Biochemist: The target is eukaryotic 40S ribosomal protein S7: MSAAVKVLSANPTELELQVAQAFIDLEANSDLKAELRPLQFKSVKEIEVSGNKKAIVILVPVSLLSAYHKVQIRLTRELEKKFPDQHVVFLAERRILPKPARGSRLGQKRPKSRTLTAVHEKILDDLVFPTEIVGKRVRYCVGGNKIAKVLLDSKDSTNIDYKLETFQSIYQKLTGKQVVFEIPSKTL

The starting antibody Fv, numbered sequentially along each chain, is: VH: QVHLVQSGAEVKKPGASVKVSCKASGYTLTKRGIHWVRQAPGQRLEWMGWIFLKIGATRYSQKFQDRVTITRDTSASTAYMELSSLRSEDTAVYYCALRTRGDWSSGFDIWGQGTMVTVSS VL: DIVMTQSPDSLAVSLGERATINCKSSQNPYHFILGKSLLAWYQQKPGQPPKLLFYWASTRASGVPDRFSGSGSGTDFTLTISSLQAEDVAVYYCHQEGSRSLTFGGGTKVEIK

Modelled complex:
């Protein structure tokens, strides 16, 4: 099957088809065939990060997220080999429902998982996988700005510690919020 | 400027096949997806599929996937759409189209002139 | 597939008056990262290919007169001609690219009353 089966966007870009071809090549040339075969993605976007560097953000269906997690460490390494000088990042697509208008007579309640705040929190989880968030503090600055300090578990942190600045840039671009990721000293 | 020029009108019998060509002038064709869209007389536009010429990747709409084949000749800057097992309902104008932007969906700003295919007994 | 429903099917408007065309999609064609609705509008005159008017719901294509405007979000979209001209007599189509397939609305024929 062609690379087009991996990409869910209606009118794929060249980059999306290149990433899709990388998925097909890895599926054919590795012991991950069974794990890679069901994977599809919605879109790919280059995001400019600090220092004129770019990151490749792969947007995946939330229904496939657990399947991605099974292979994501190895898939990320292989994609970064194919796209040198670019960090590869996976995010699940989650829609944000608008807050109901005050006094609205609509009877349907908005799930909390579809709120702006809930979706933004899930973006943090996606960015740092396989690392876990063990603590968060928000500092409110003069002028109404806030900076979230996000503490990461040191377990498995070597898989993502070279990308912390990239994650901060992506989060700022997607949400408008400032975040600083911190990894405590590793235990010996 | 990018122009799309299609092959001329065709008259076919039911059960036959038709192959419509779409030739691009300009250098951007290899970096763009070429789409095929048809319009039966008085009916809405129907998307049939696309080909991305550089890679050769294709996608077909579910309605046409069993009868349509989209191919390319990159040296001639030409895409082809072949529709098999023609029926009278396939009588339509067939268009090729592309977008000139390289980003996400921005609509089709370049269209071929259209190719009338008439299927009659 | 996302079903696109246009209303009205036809519209007769006096020269210089406002024409309003509605398009409803069965699902929201919004792109999370781009932050845009993947919806386009086309004008088609007899014997001619469609001409792109708007993409991303409200972004004007090159050469489209200021009397045209595109708006909307969610599943509801509108094309407006603020002051109808004789050359605006055509069929207008909405078009979505928010799923794996691309679909068009049924069209709205605009005529002079």
């Amino acid at each position: 099957m062609s690379a087009a089966v991996k990409v869910l966007s209606a009118n794929p870009t060249e980059l999306e088809l290149q990433v899709a071809q990388a998925f097909i090549d890895l599926e054919a040339n590795s012991d991950l065939k069974a794990e890679l075969r069901p994977l599809q993605f919605k879109s790919v976007k280059e995001i400019e990060v600090s220092g004129n560097k770019k990151a490749i953000v792969i947007l995946v269906p939330v229904s496939l997220l657990s399947a991605y997690h099974k292979v994501q460490i190895r898939l990320t390494r292989e994609l970064e080999k194919k796209f040198p000088d670019q960090h590869v990042v996976f995010l699940a697509e989650r829609r944000i429902l608008p807050k109901p208008a005050r006094g609205s007579r609509l009877g349907q309640k908005r799930p909390k998982s579809r709120t702006l705040t809930a979706v933004h929190e899930k973006i943090l989880d996606d960015l740092v996988f396989p690392t876990e968030i063990v603590g968060k503090r928000v500092r409110y600055c003069v002028g109404g700005n806030k900076i979230a300090k996000v503490l990461l578990d040191s377990k498995d942190s070597t898989n993502i510690d070279y990308k912390l600045e990239t994650f901060q840039s992506i989060y700022q671009k997607l949400t408008g919020k400032q975040v600083v990721f911190e990894i405590p000293s590793k235990t010996l | 400027q990018v122009h799309l020029v299609q092959s001329g009108a065709e008259v076919k019998k039911p059960g036959a096949s038709v192959k419509v060509s779409c030739k691009a002038s300009g250098y951007t064709l290899t970096k763009r997806g070429i789409h095929w869209v048809r319009q039966a007389p008085g009916q809405r536009l129907e998307w049939m599929g696309w080909i991305f010429l550089k890679i050769g990747a294709t996608r077909y709409s579910q309605k046409f996937q069993d009868r349509v084949t989209i191919t390319r000749d990159t040296s001639a800057s030409t895409a082809y759409m072949e529709l098999s097992s023609l029926r009278s309902e396939d009588t339509a104008v067939y268009y090729c189209a592309l977008r000139t932007r390289g980003d996400w969906s921005s609509g089709f700003d370049i269209w071929g002139q259209g190719t009338m295919v008439t299927v009659s007994s | 597939d996302i079903v696109m429903t246009q209303s009205p099917d036809s519209l007769a408007v006096s020269l210089g008056e406002r024409a309003t065309i509605n398009c409803k999609s069965s699902q929201n064609p919004y792109h999370f990262i781009l932050g845009k609705s993947l919806l386009a509008w086309y004008q088609q005159k007899p014997g001619q290919p469609p001409k792109l008017l708007f993409y991303w719901a409200s972004t004007r294509a090159s050469g489209v007169p200021d009397r045209f405007s595109g708006s909307g979000s969610g599943t509801d979209f509108t094309l407006t001609i603020s002051s109808l001209q004789a050359e605006d007599v055509a069929v207008y189509y909405c078009h979505q690219e928010g799923s794996r397939s691309l679909t068009f609305g049924g069209g709205t024929k605009v005529e002079i009353k």

How does it sit?

Structural biologist: All structures and binding outcomes here are computed, with no experiment behind them. HC and LC mark the binder's heavy and light chains; residues without either label are the target's.

Both chains meet the loop around Ala10 and Asn11. HC Phe52 and HC Ile55 lie against helical Leu17, while HC Lys54 pairs with Glu14. HC Trp104 and the first LC loop cover the strands bearing Ser43, Lys45 and Leu59.

Biochemist: What does HC H35N do?

Structural biologist: Predicted binding is about the same, so the change is dropped. HC His35 hydrogen-bonds to Asn11 and rests against it, whereas asparagine hardly reaches it. That bond appears dispensable.

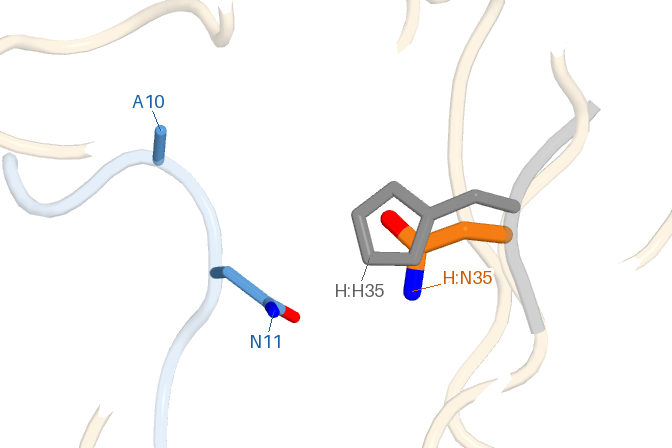
HC H35N beside Ala10 and Asn11, with the old side chain gray, the new one orange and target residues blue. Only one of the repeated predictions is pictured each time, with dashes for its possible hydrogen bonds; the text counts only contacts that most of the models share.

Biochemist: And HC F52N?

Structural biologist: It is a much poorer predicted binder. In the second HC loop, the ring lies across Thr13, Glu14 and Leu17. An amide probably suits the leucine surface badly, though the variant has no reliable pose to inspect.

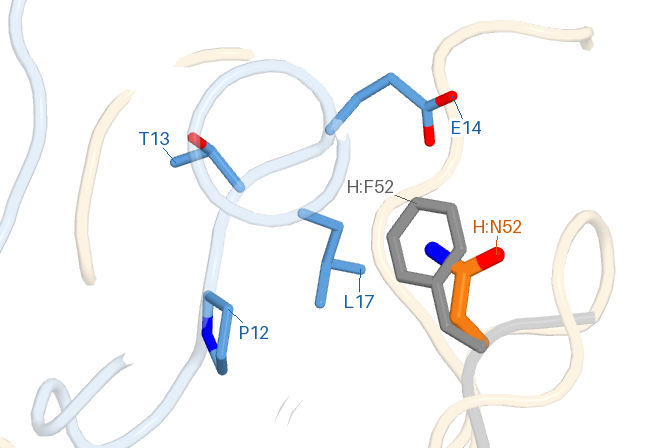
HC F52N near Pro12, Thr13, Glu14 and Leu17.

Biochemist: What about LC E97M?

Structural biologist: That is predicted to weaken binding sharply. LC Glu97, in the third LC loop, only grazes Ala10 and Asn11, and the variant cannot be placed confidently. The contacts don't explain the loss.

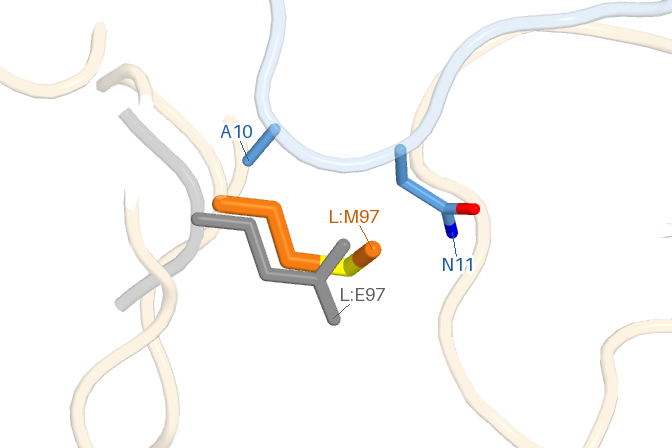
LC E97M near Ala10 and Asn11.

Biochemist: How does LC L102E fare?

Structural biologist: Predicted binding is far weaker. LC Leu102 rests on Ala10, and with glutamate the pose becomes uncertain. Burying a charge beside a methyl group is a likely cost.

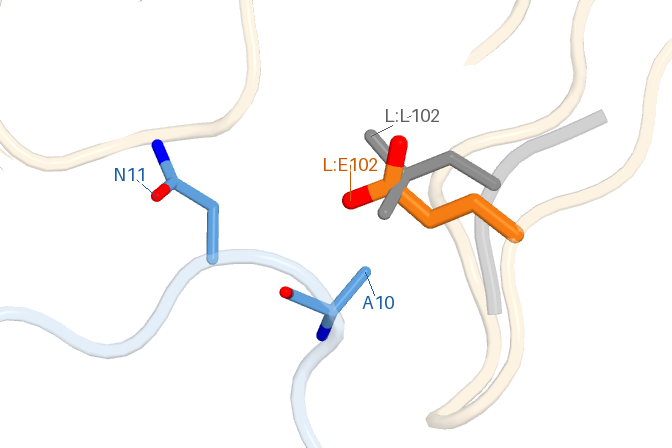
LC L102E beside Ala10 and Asn11.

Biochemist: What happens with HC H35I?

Structural biologist: This is a far poorer predicted binder, with no dependable pose. Isoleucine cannot replace histidine's hydrogen bond to Asn11, but asparagine loses it harmlessly, so the branched, nonpolar side chain is the likelier problem. The starting design stays.

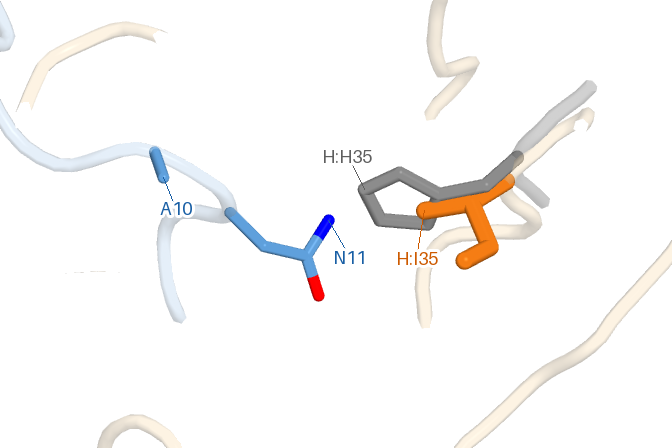
HC H35I beside Ala10 and Asn11.

Biochemist: And LC S99E?

Structural biologist: It is predicted to strengthen binding greatly, giving the best design so far. LC Ser99 bonds to Ala10 backbone to backbone. Glutamate instead forms a salt bridge with Lys42, and LC Gly98 takes over the backbone bond. The loop seems to gain a charge pair without losing its hold on Ala10.

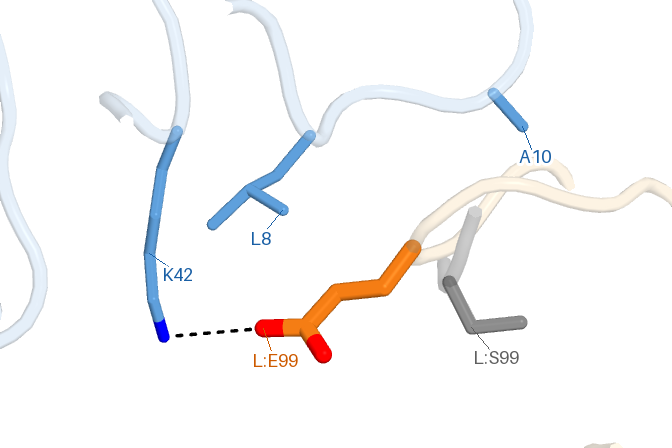
LC S99E with Leu8, Ala10 and Lys42.

Biochemist: On that background, what does HC S105D do?

Structural biologist: Predicted binding hardly moves, and serine stays. Neither residue at this spot in the third HC loop keeps contact with the target, so the added charge has no evident partner.

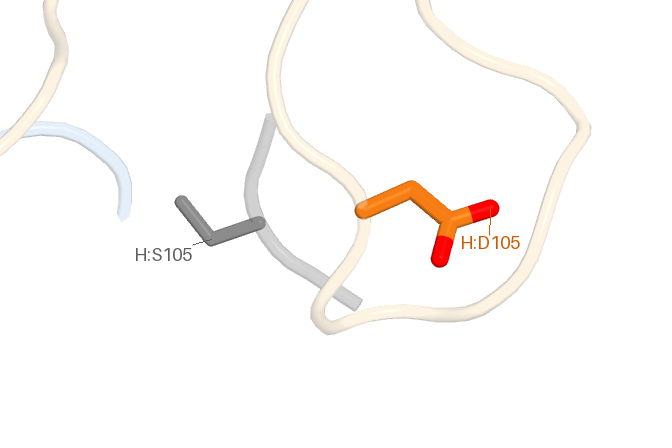
HC S105D, with the old binder laid onto the new pose and no target residue near enough to draw.

Biochemist: What about LC F32R?

Structural biologist: The change is predicted to weaken binding severely. LC Phe32 sits against Leu59, Glu93 and Ile123, and arginine yields no trustworthy pose. Despite the nearby glutamate, this patch probably needs a hydrophobic partner.

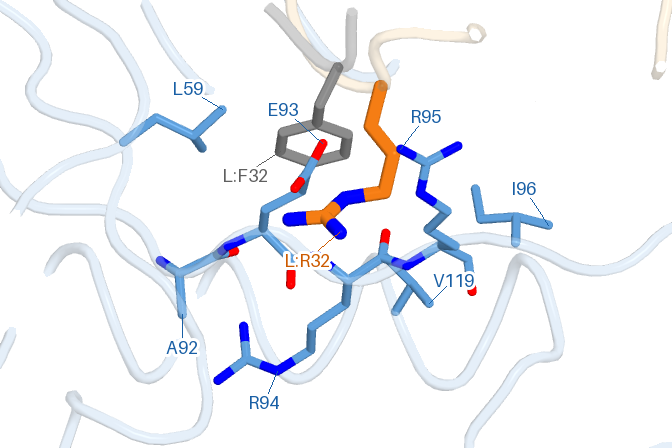
LC F32R laid onto the earlier design's pose, near Leu59, Glu93, Arg95 and Val119.

Biochemist: And HC R99S?

Structural biologist: It is a better predicted binder, and joins LC S99E in the best design so far. HC Arg99 touches Asn11 and bonds to its backbone, while serine makes no lasting contact. Elsewhere, HC Ala57 now meets Leu17. Removing a bulky side chain may let the heavy chain settle better, but the local contacts don't explain the gain.

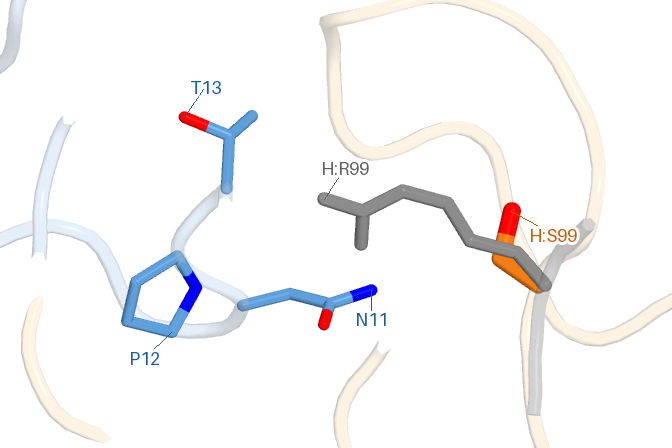
HC R99S near Asn11, Pro12 and Thr13.

Biochemist: How does LC N28G compare?

Structural biologist: It is an equivalent predicted binder and is not kept. A backbone hydrogen bond from LC Asn28 to Arg95 fades to a glancing touch, and HC Ala57 leaves Leu17. Neither contact seems decisive.

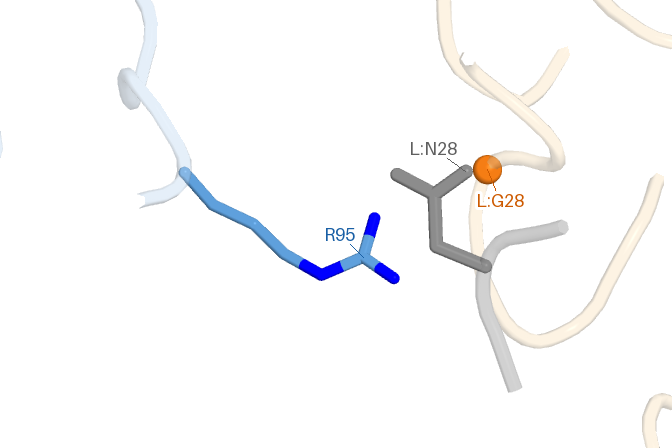
LC N28G beside Arg95.

Biochemist: And LC Y30D?

Structural biologist: Predicted binding stays level, so tyrosine remains. Both residues bond to Arg95 through their backbone, which may be why the side chain matters little. LC Ile33 also picks up Val57, without clear benefit.

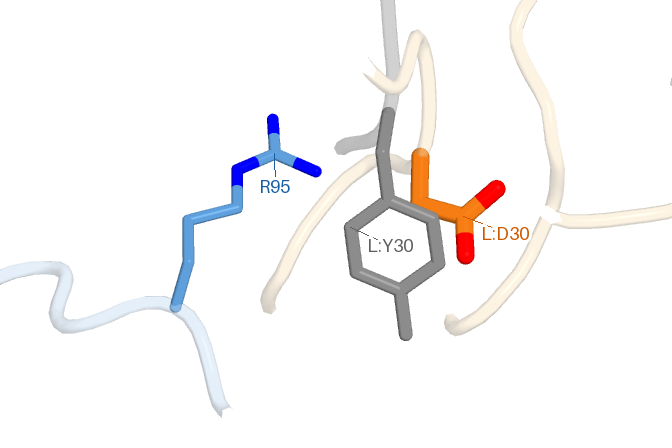
LC Y30D beside Arg95.

Biochemist: What does LC L102F do?

Structural biologist: It is predicted to weaken binding. The ring keeps leucine's contact with Ala10 and adds Asn11, while other binder residues gain Val44, Val57 and Ala10. However, LC Glu97 loses a hydrogen bond to Asn11, LC His31 its packing against Ser43, and LC Phe32 its contact with Glu93. The extra bulk may displace its neighbors.

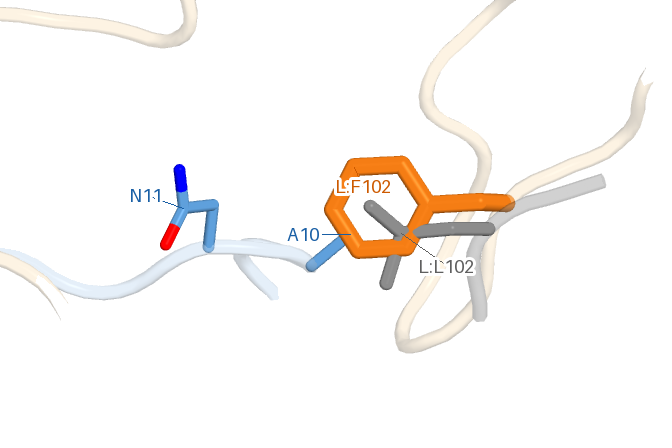
LC L102F beside Ala10 and Asn11.

Biochemist: What about the reversion LC E99S?

Structural biologist: That gives a poorer predicted binder, so glutamate stays. Serine takes back the Ala10 backbone bond from LC Gly98, but the Lys42 salt bridge goes, along with some HC packing against Glu14 and Leu17. The bridge apparently outweighs any repulsion between LC Glu99 and nearby Glu93.

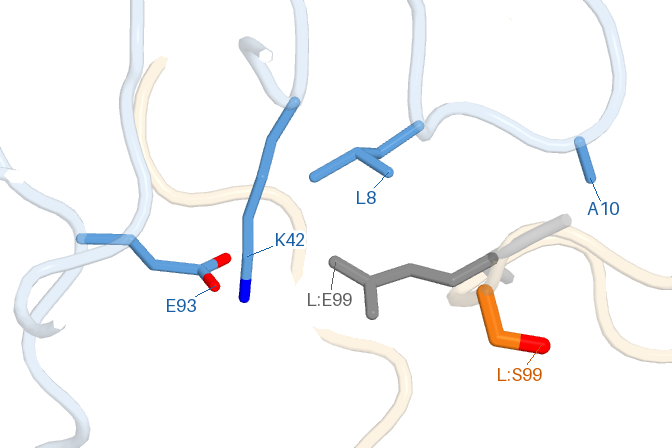
LC E99S with Leu8, Ala10, Lys42 and Glu93.

Biochemist: How does HC F52L fare?

Structural biologist: Predicted binding weakens. Phenylalanine here spans Pro12, Thr13, Glu14 and Leu17, whereas leucine reaches only Leu17. HC Ile55 and HC Ala57 also lose Leu17, and a new bond from HC Arg32 to the Pro12 backbone seems too little compensation.

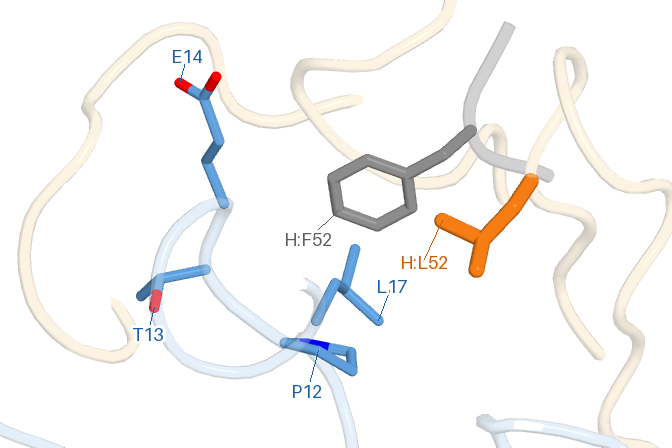
HC F52L near Pro12, Thr13, Glu14 and Leu17.

Biochemist: And HC F52T?

Structural biologist: It is a comparable predicted binder, so phenylalanine stays. Threonine likewise touches only Leu17, with the same neighboring losses and the same HC Arg32 bond, and LC Phe32 leaves Glu93. But HC Lys31 now pairs with Glu14, and HC Ser99 bonds to Asn11. These polar gains may offset the lost packing, so a ring is not essential.

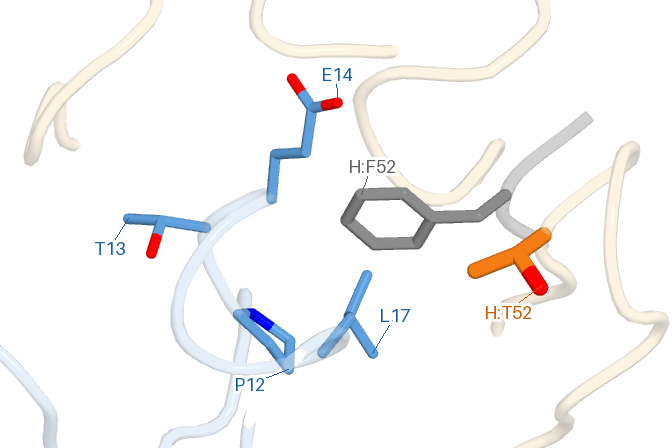
HC F52T near Pro12, Thr13, Glu14 and Leu17.

Biochemist: What happens with LC I33F?

Structural biologist: It is a much better predicted binder and becomes the best design so far. Isoleucine touches Lys45 and Leu59; phenylalanine keeps both and extends to Ser43, Val44, Val57 and Leu174. Its broad ring probably covers this largely nonpolar surface more fully. HC Trp104 also gains hydrogen bonds to Glu16 and Ser43, and HC Arg59 to the Ala10 backbone, though LC His31 loses its packing against Ser43.

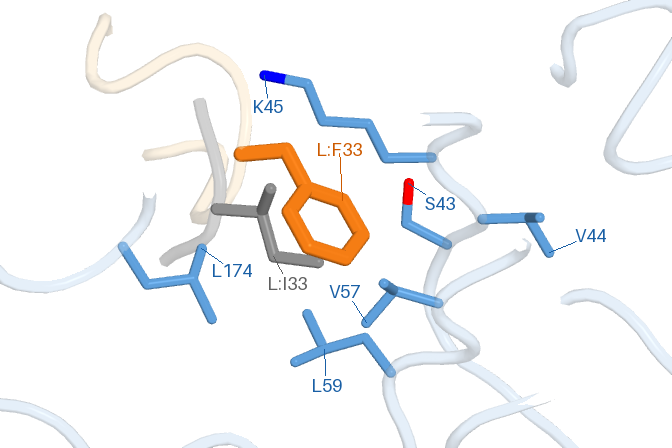
LC I33F with Ser43, Val44, Lys45, Val57, Leu59 and Leu174.

Biochemist: And LC R100W?

Structural biologist: Predicted binding is essentially unchanged, and arginine stays. Tryptophan adds packing against Val5 and Leu8, but both residues make the same backbone bond with Leu8, which may be what counts here.

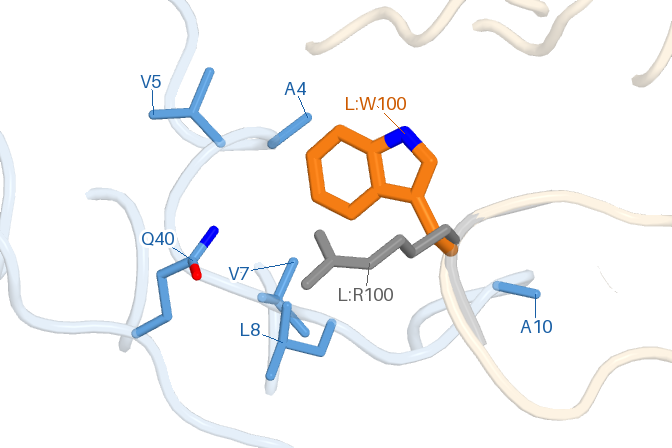
LC R100W near Ala4, Val5, Val7, Leu8, Ala10 and Gln40.

Biochemist: Which design is best overall?

Structural biologist: The one combining HC R99S with LC I33F/S99E, a far better predicted binder than the start, with a confidently modelled interface: VH: QVHLVQSGAEVKKPGASVKVSCKASGYTLTKRGIHWVRQAPGQRLEWMGWIFLKIGATRYSQKFQDRVTITRDTSASTAYMELSSLRSEDTAVYYCALSTRGDWSSGFDIWGQGTMVTVSS VL: DIVMTQSPDSLAVSLGERATINCKSSQNPYHFFLGKSLLAWYQQKPGQPPKLLFYWASTRASGVPDRFSGSGSGTDFTLTISSLQAEDVAVYYCHQEGERSLTFGGGTKVEIK

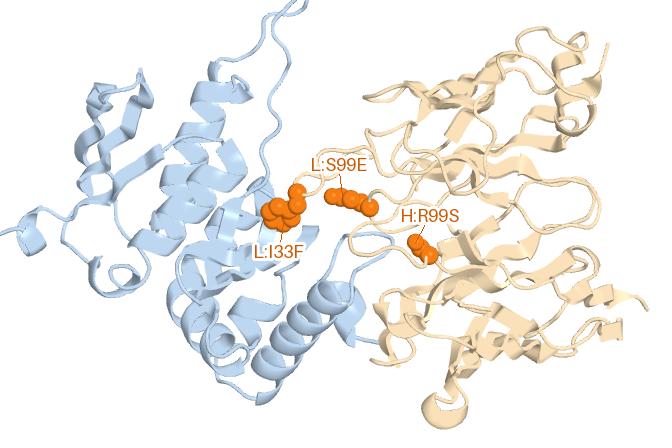
The final complex, with the target pale blue, the binder pale orange and side chains that differ from the start as orange spheres.

Biochemist: What does this target want from a binder?

Structural biologist: The predictions favor phenylalanines at LC 32 and LC 33 over the patch around Leu59, glutamate at LC 99 facing Lys42, and a small serine over arginine at HC 99. HC Trp50, HC Arg59 and the backbone of the third LC loop hold the target's main chain around Ala10, while HC Trp104 links Glu16 and Ser43.

Near Ala10 and Asn11, they favor polar histidine or asparagine at HC 35, glutamate at LC 97 and a moderately sized, nonpolar leucine at LC 102. Against Leu17, HC 52 accepts phenylalanine or threonine.

They argue against arginine at LC 32, an acid or a bulky ring at LC 102, methionine at LC 97, isoleucine at HC 35, and asparagine or leucine at HC 52.